The target is PhnH, a protein of the phosphonate C-P lyase system from Pseudomonadota.

Target sequence: MTFLTVWQAHTQQRLFRRLLDAFAYPGRLFDAADSGTNARLAILATLLDAEVDLADPHELVTHEDWLRLMAAVAAPEQARFVVADAARAPDFTPAFGSLESPEFGATLVLEVQQLGAGTPLLLTGPGIASQTRLAVQGLHPAWIEQRAVWVSAYPLGVDIILCDATHFAALPRTTHIVWEDR

Starting minibinder sequence: MSKFDYLFSEGFLDRDIKKLNKIIGVLTSEDSSEEEKRFAEEMLPILVEAIKELIEEIKEEEEQ

All structures and effects on binding described here came from computational prediction, not from laboratory measurement.

The first variant carried E57Q, a swap in the binder's second helix, where the glutamate hydrogen-bonded to target Q13. After the swap, the binder showed parity in predicted affinity with its parent, the starting design, which was retained. Q57 made the same hydrogen bond, although binder F4 lost its packing against target F81. A neutral amide can pair with glutamine much as a carboxylate can, so the charge appeared dispensable.

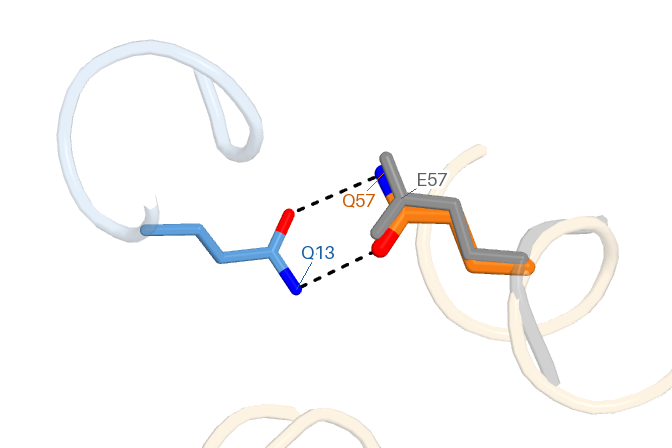
E57Q beside target Q13, with the old side chain in gray, the new one in orange and target residues in blue. Dashes in these pictures mark polar contacts in a single prediction; the discussion ignores those that don't recur across predictions.

In the first helix, K22W replaced a lysine that lay against target M70 and hydrogen-bonded to its backbone. Introducing it brought a decline in predicted binding, and it was dropped. The complex could no longer be modelled with confidence, so the tryptophan's contacts were unknown. A rigid indole may have been a poor substitute for a flexible chain able to reach the backbone of a target loop.

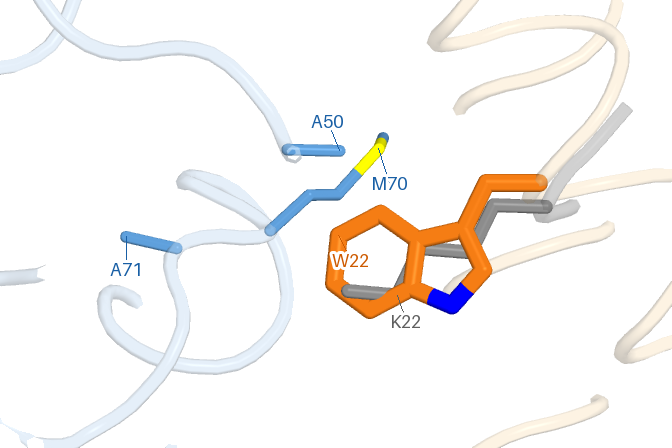
K22W with target A50, M70 and A71.

F39I changed a second-helix phenylalanine that rested on target E64, L67 and R68. This swap helped predicted binding, and the variant became the parent. I39 kept the same partners, and its neighbor, binder R38, gained a salt bridge to target E64. The smaller side chain plausibly suited the shallow surface of this target helix while leaving room for the ion pair.

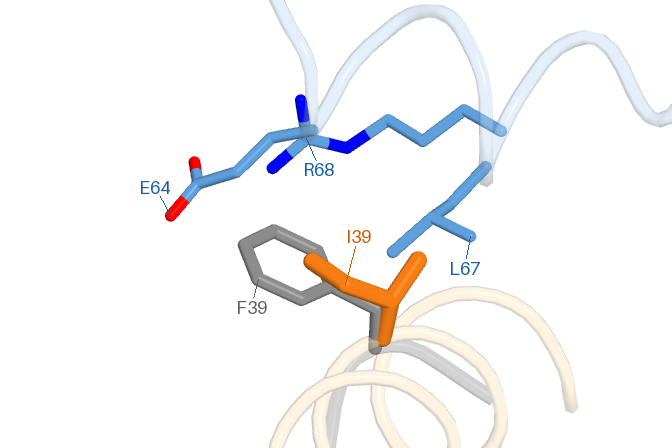
F39I with target E64, L67 and R68.

K3F/I51E altered both helices. Binder K3 packed against target E103, hydrogen-bonded to T107 and the G105 backbone, and formed a salt bridge with D159, though it also lay near the like-charged R173. Binder I51 had no persistent target contact. After these swaps, the binder showed a loss in computed affinity, and the parent stayed.

The new phenylalanine only grazed target R80 and E103, and the new glutamate found no steady partner. Elsewhere, binder K18 gained packing and a salt bridge with target E51, binder M43 reached target M70, and binder R15 lost its hydrogen bond to the target L48 backbone. Losing the lysine's polar contacts could explain the result, as could disturbing the binder's own packing at position 51, but the swaps were not tested separately.

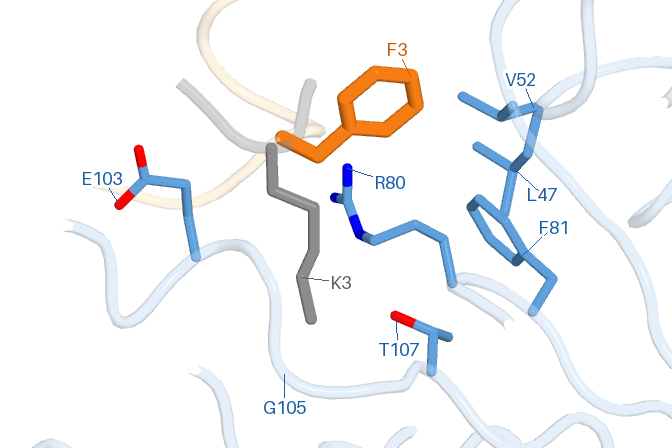
K3F with target L47, V52, R80, F81, E103, G105 and T107.

F8I exchanged a first-helix phenylalanine that packed against target F16. The result was an improvement in modelled binding, and the swap was carried forward. I8 still met F16 and now touched target R17 as well. Aromatic pairing was apparently unnecessary here, and a compact, branched side chain may have fitted better between the adjacent residues of the target helix.

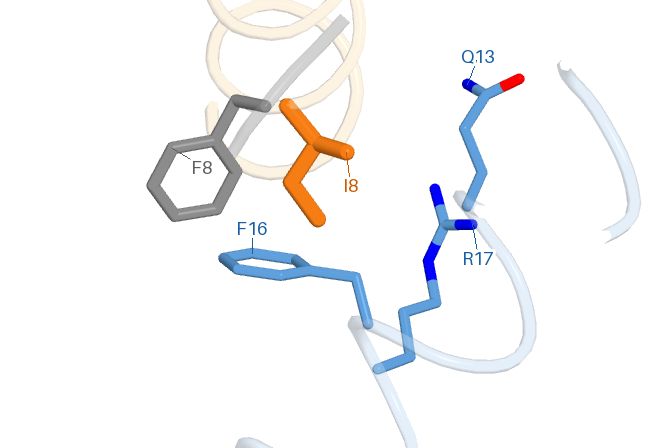
F8I with target Q13, F16 and R17.

In S9A/E35D, the first-helix serine had hydrogen-bonded to target Q13. The second-helix glutamate had hydrogen-bonded to target H63 and packed against L67, close to the negative charge of E64. Together the swaps helped predicted binding, and both entered the parent.

Binder A9 only brushed Q13, but binder I8 now packed against it. D35 kept the hydrogen bond to H63 and settled against that residue, no longer touching L67 or lying close to E64. The shorter acid may have eased charge repulsion, and alanine generally favors a helix more than serine does, but the gain could not be assigned to either swap.

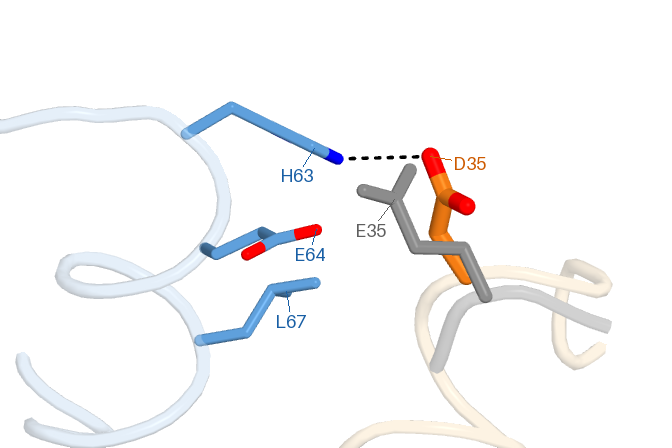
E35D with target H63, E64 and L67.

E53Q removed the charge from a second-helix glutamate that lay against target A9. The variant was on a par with the parent in predicted affinity and was not adopted. Q53 made only glancing contact with target A9 and H10, which suggested that neither the charge nor close packing mattered much here.

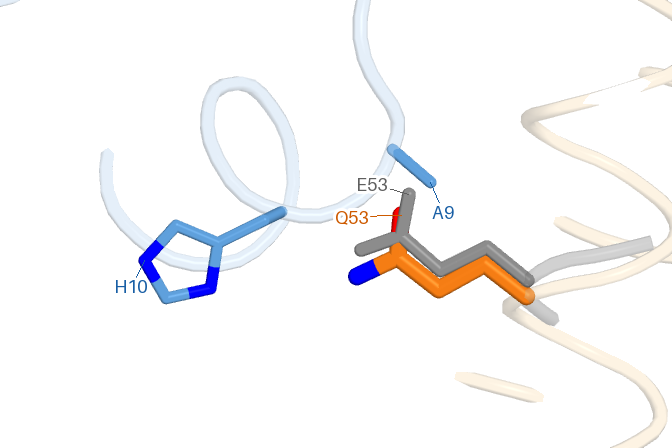
E53Q with target A9 and H10.

E53I put a hydrophobic side chain in place of the same glutamate, next to target A9. Introducing it produced no real shift in computed binding, and the parent was unchanged. I53 packed against both A9 and H10 of the target. The added contact brought no evident reward, as might be expected at the rim of an interface.

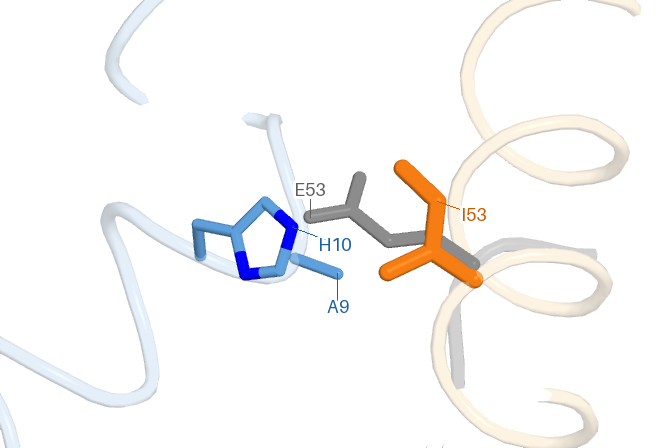
E53I with target A9 and H10.

F12S/M43Y changed a residue in each helix. Binder F12 packed against target Q12, Q13 and F16, while binder M43 lay against target W7 and R68. The pair hurt predicted binding severely and was discarded. No reliable bound arrangement emerged, so new contacts could not be read. Serine might have left a void where the ring had been, and tyrosine might have crowded the methionine's site, but this variant alone could not distinguish those effects.

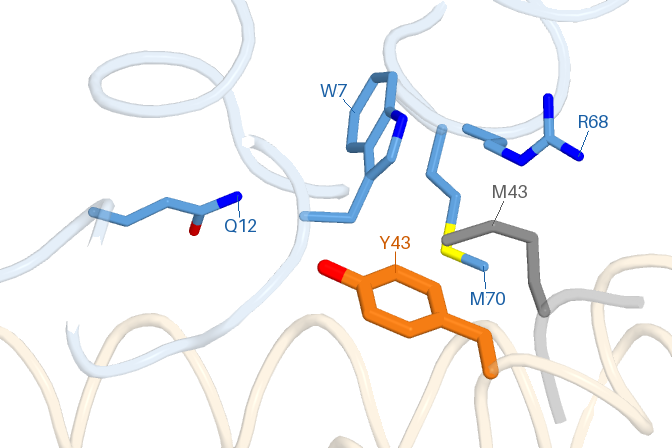
M43Y with target W7, Q12, R68 and M70.

E42Q/A50M fell within the second helix. Binder E42 packed against target F3 and formed a salt bridge with R68, and binder A50 touched target A9. After the swaps, predicted affinity stayed about level with that of the parent, which was kept. Q42 still met F3 and now hydrogen-bonded to R68, while M50 spread across target W7, Q8 and A9. Either both swaps were nearly neutral, or the extra packing offset the lost ion pair.

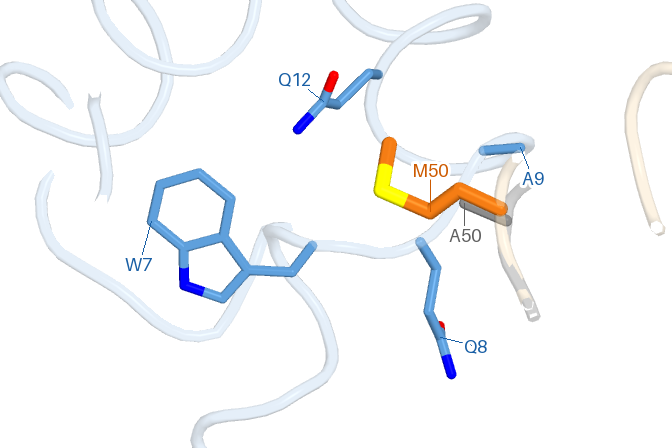
A50M with target W7, Q8, A9 and Q12.

D5I replaced a first-helix aspartate that formed a salt bridge with target R17. A decline in modelled binding followed, and the swap was rejected. I5 had no lasting contact with the target, and binder E42 lost its packing against target F3. Isoleucine offered nothing to complement the arginine's charge and probably left a hydrophobic group exposed to water.

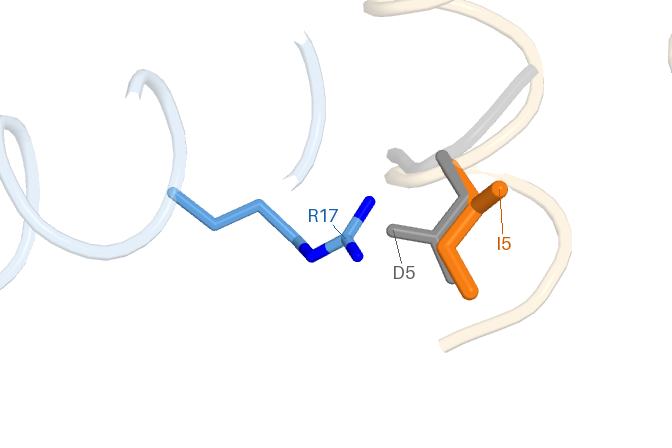
D5I with target R17.

R15Y/I39T again involved both helices. Binder R15 hydrogen-bonded to target Q12 and to the backbone of A45, T46 and L48, and packed against D49. Binder I39 rested on target E64, L67 and R68. These swaps hurt predicted binding badly, and neither was kept.

Y15 retained the backbone bonds to A45 and L48 and packed against L48 and D49, but lost the bonds to Q12 and T46. T39 no longer touched E64, and the salt bridge from binder R38 to that residue disappeared, although binder K19 gained a hydrogen bond to the target R68 backbone. A hydroxyl cannot reproduce arginine's fan of hydrogen-bond donors, and threonine offers less nonpolar surface than isoleucine, so either or both could have been responsible.

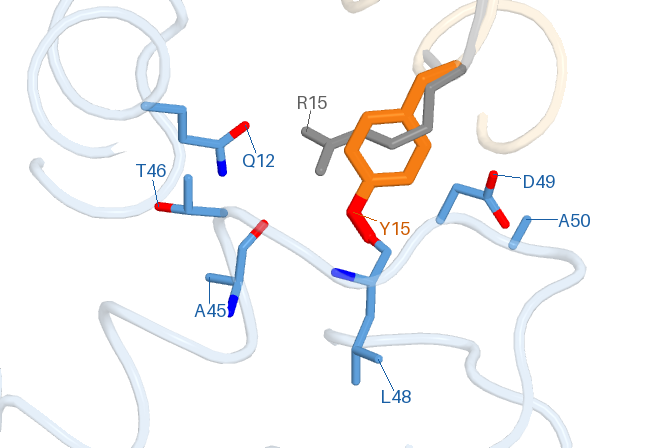
R15Y with target Q12, A45, T46, L48, D49 and A50.

E57Q was then tried in the current parent, where the glutamate still hydrogen-bonded to target Q13. The variant again showed parity in computed affinity and was not taken up. Q57 preserved the bond, while binder I8 lost its packing against Q13. In both backgrounds, an amide seemed to serve as well as the acid.

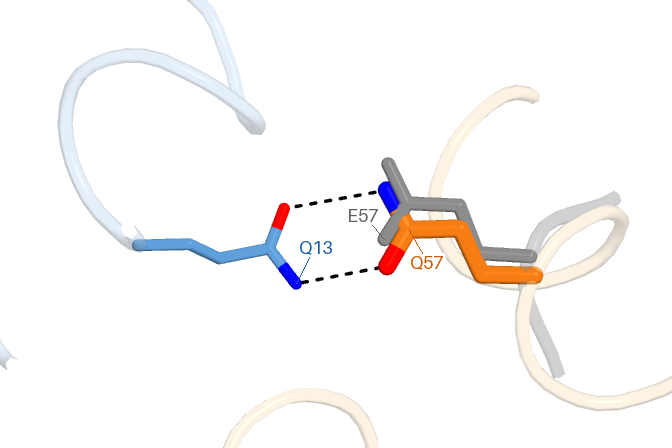
E57Q with target Q13.

M43Y was next made alone, replacing the methionine that lay against target W7 and R68. Introducing it gave a decline in predicted binding, so M43 stayed. Y43 reached the same partners, and binder K19 gained a hydrogen bond to the target R68 backbone. However, binder D35, I39 and E42 lost their packing against target H63, R68 and F3, respectively. The rigid ring probably displaced the second helix where flexible methionine had fitted. This loss was smaller than with F12S/M43Y, implying that removing F12 had added to the damage there.

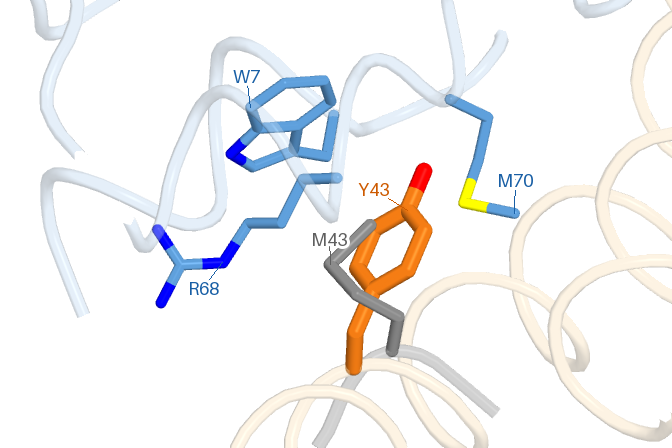
M43Y with target W7, R68 and M70.

D5E lengthened the binder acid that was paired with target R17. The swap neither helped nor hurt modelled binding appreciably, and the aspartate was retained. E5 scarcely touched R17. Taken with D5I, this suggested that a negative charge nearby, or simply a polar side chain, mattered more than a tight salt bridge.

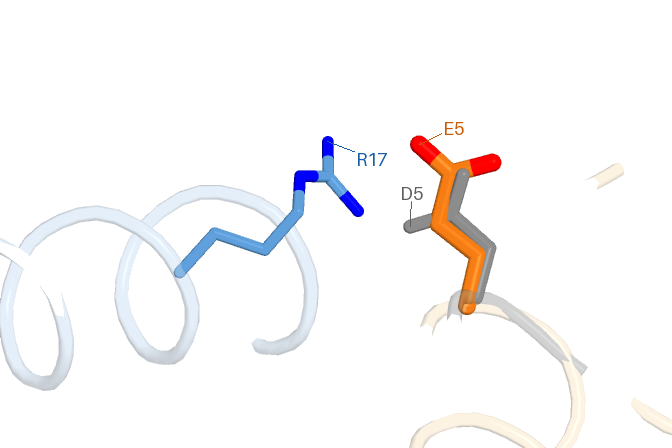
D5E with target R17.

E53H placed an imidazole where the binder's glutamate met target A9. Afterward, predicted affinity remained close to that of the parent, which stood. H53 also packed against A9, while binder I8 and E42 lost their packing against target Q13 and F3. Like glutamine and isoleucine before it, histidine pointed to a permissive position.

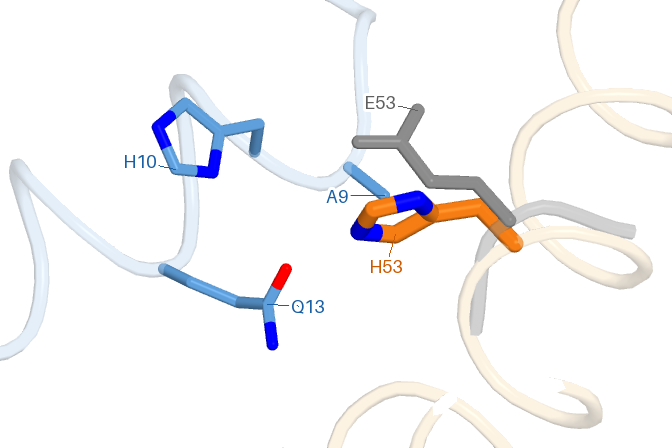
E53H with target A9, H10 and Q13.

The best design overall carried F8I/S9A/E35D/F39I. It had a confidently modelled interface and was predicted to bind far better than the starting design.

Final minibinder sequence: MSKFDYLIAEGFLDRDIKKLNKIIGVLTSEDSSEDEKRIAEEMLPILVEAIKELIEEIKEEEEQ

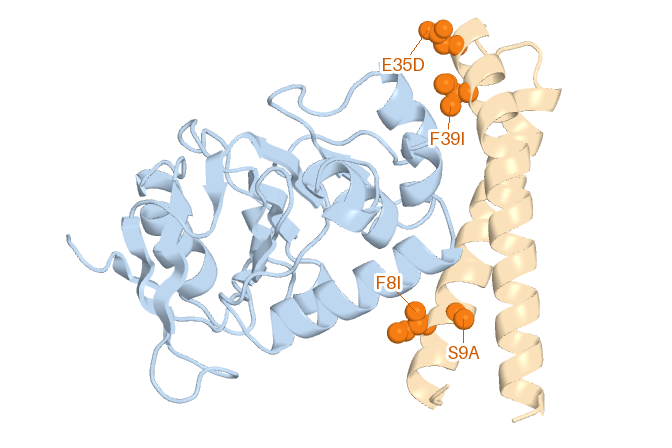
The whole final complex, with the target in pale blue, the binder in pale orange and the side chains that differ from the start as orange spheres.

For this target, the predictions favored well-fitted hydrophobic side chains flanked by polar contacts. On the binder's first helix, they favored isoleucine at 8 against target Q13 and F16, an acid at 5 near target R17, and lysine at 22 reaching the target M70 backbone. F12 on target Q12, Q13 and F16, and R15 with its backbone hydrogen bonds around target A45 to L48, also appeared worth preserving, though each was changed only as part of a pair.

On the second helix, they favored isoleucine at 39 against target E64, L67 and R68, with binder R38 bridging to E64, and flexible methionine at 43 against target W7 and R68. Aspartate at 35, bonded to target H63, was favored together with alanine at binder position 9. Position 53 accepted varied chemistry, 57 took an acid or an amide, and E42Q/A50M was tolerated as a pair. The predictions argued against aromatic bulk at 22, 39 and 43, and to similar effect at 8, and against a hydrophobic residue in place of the acid at 5.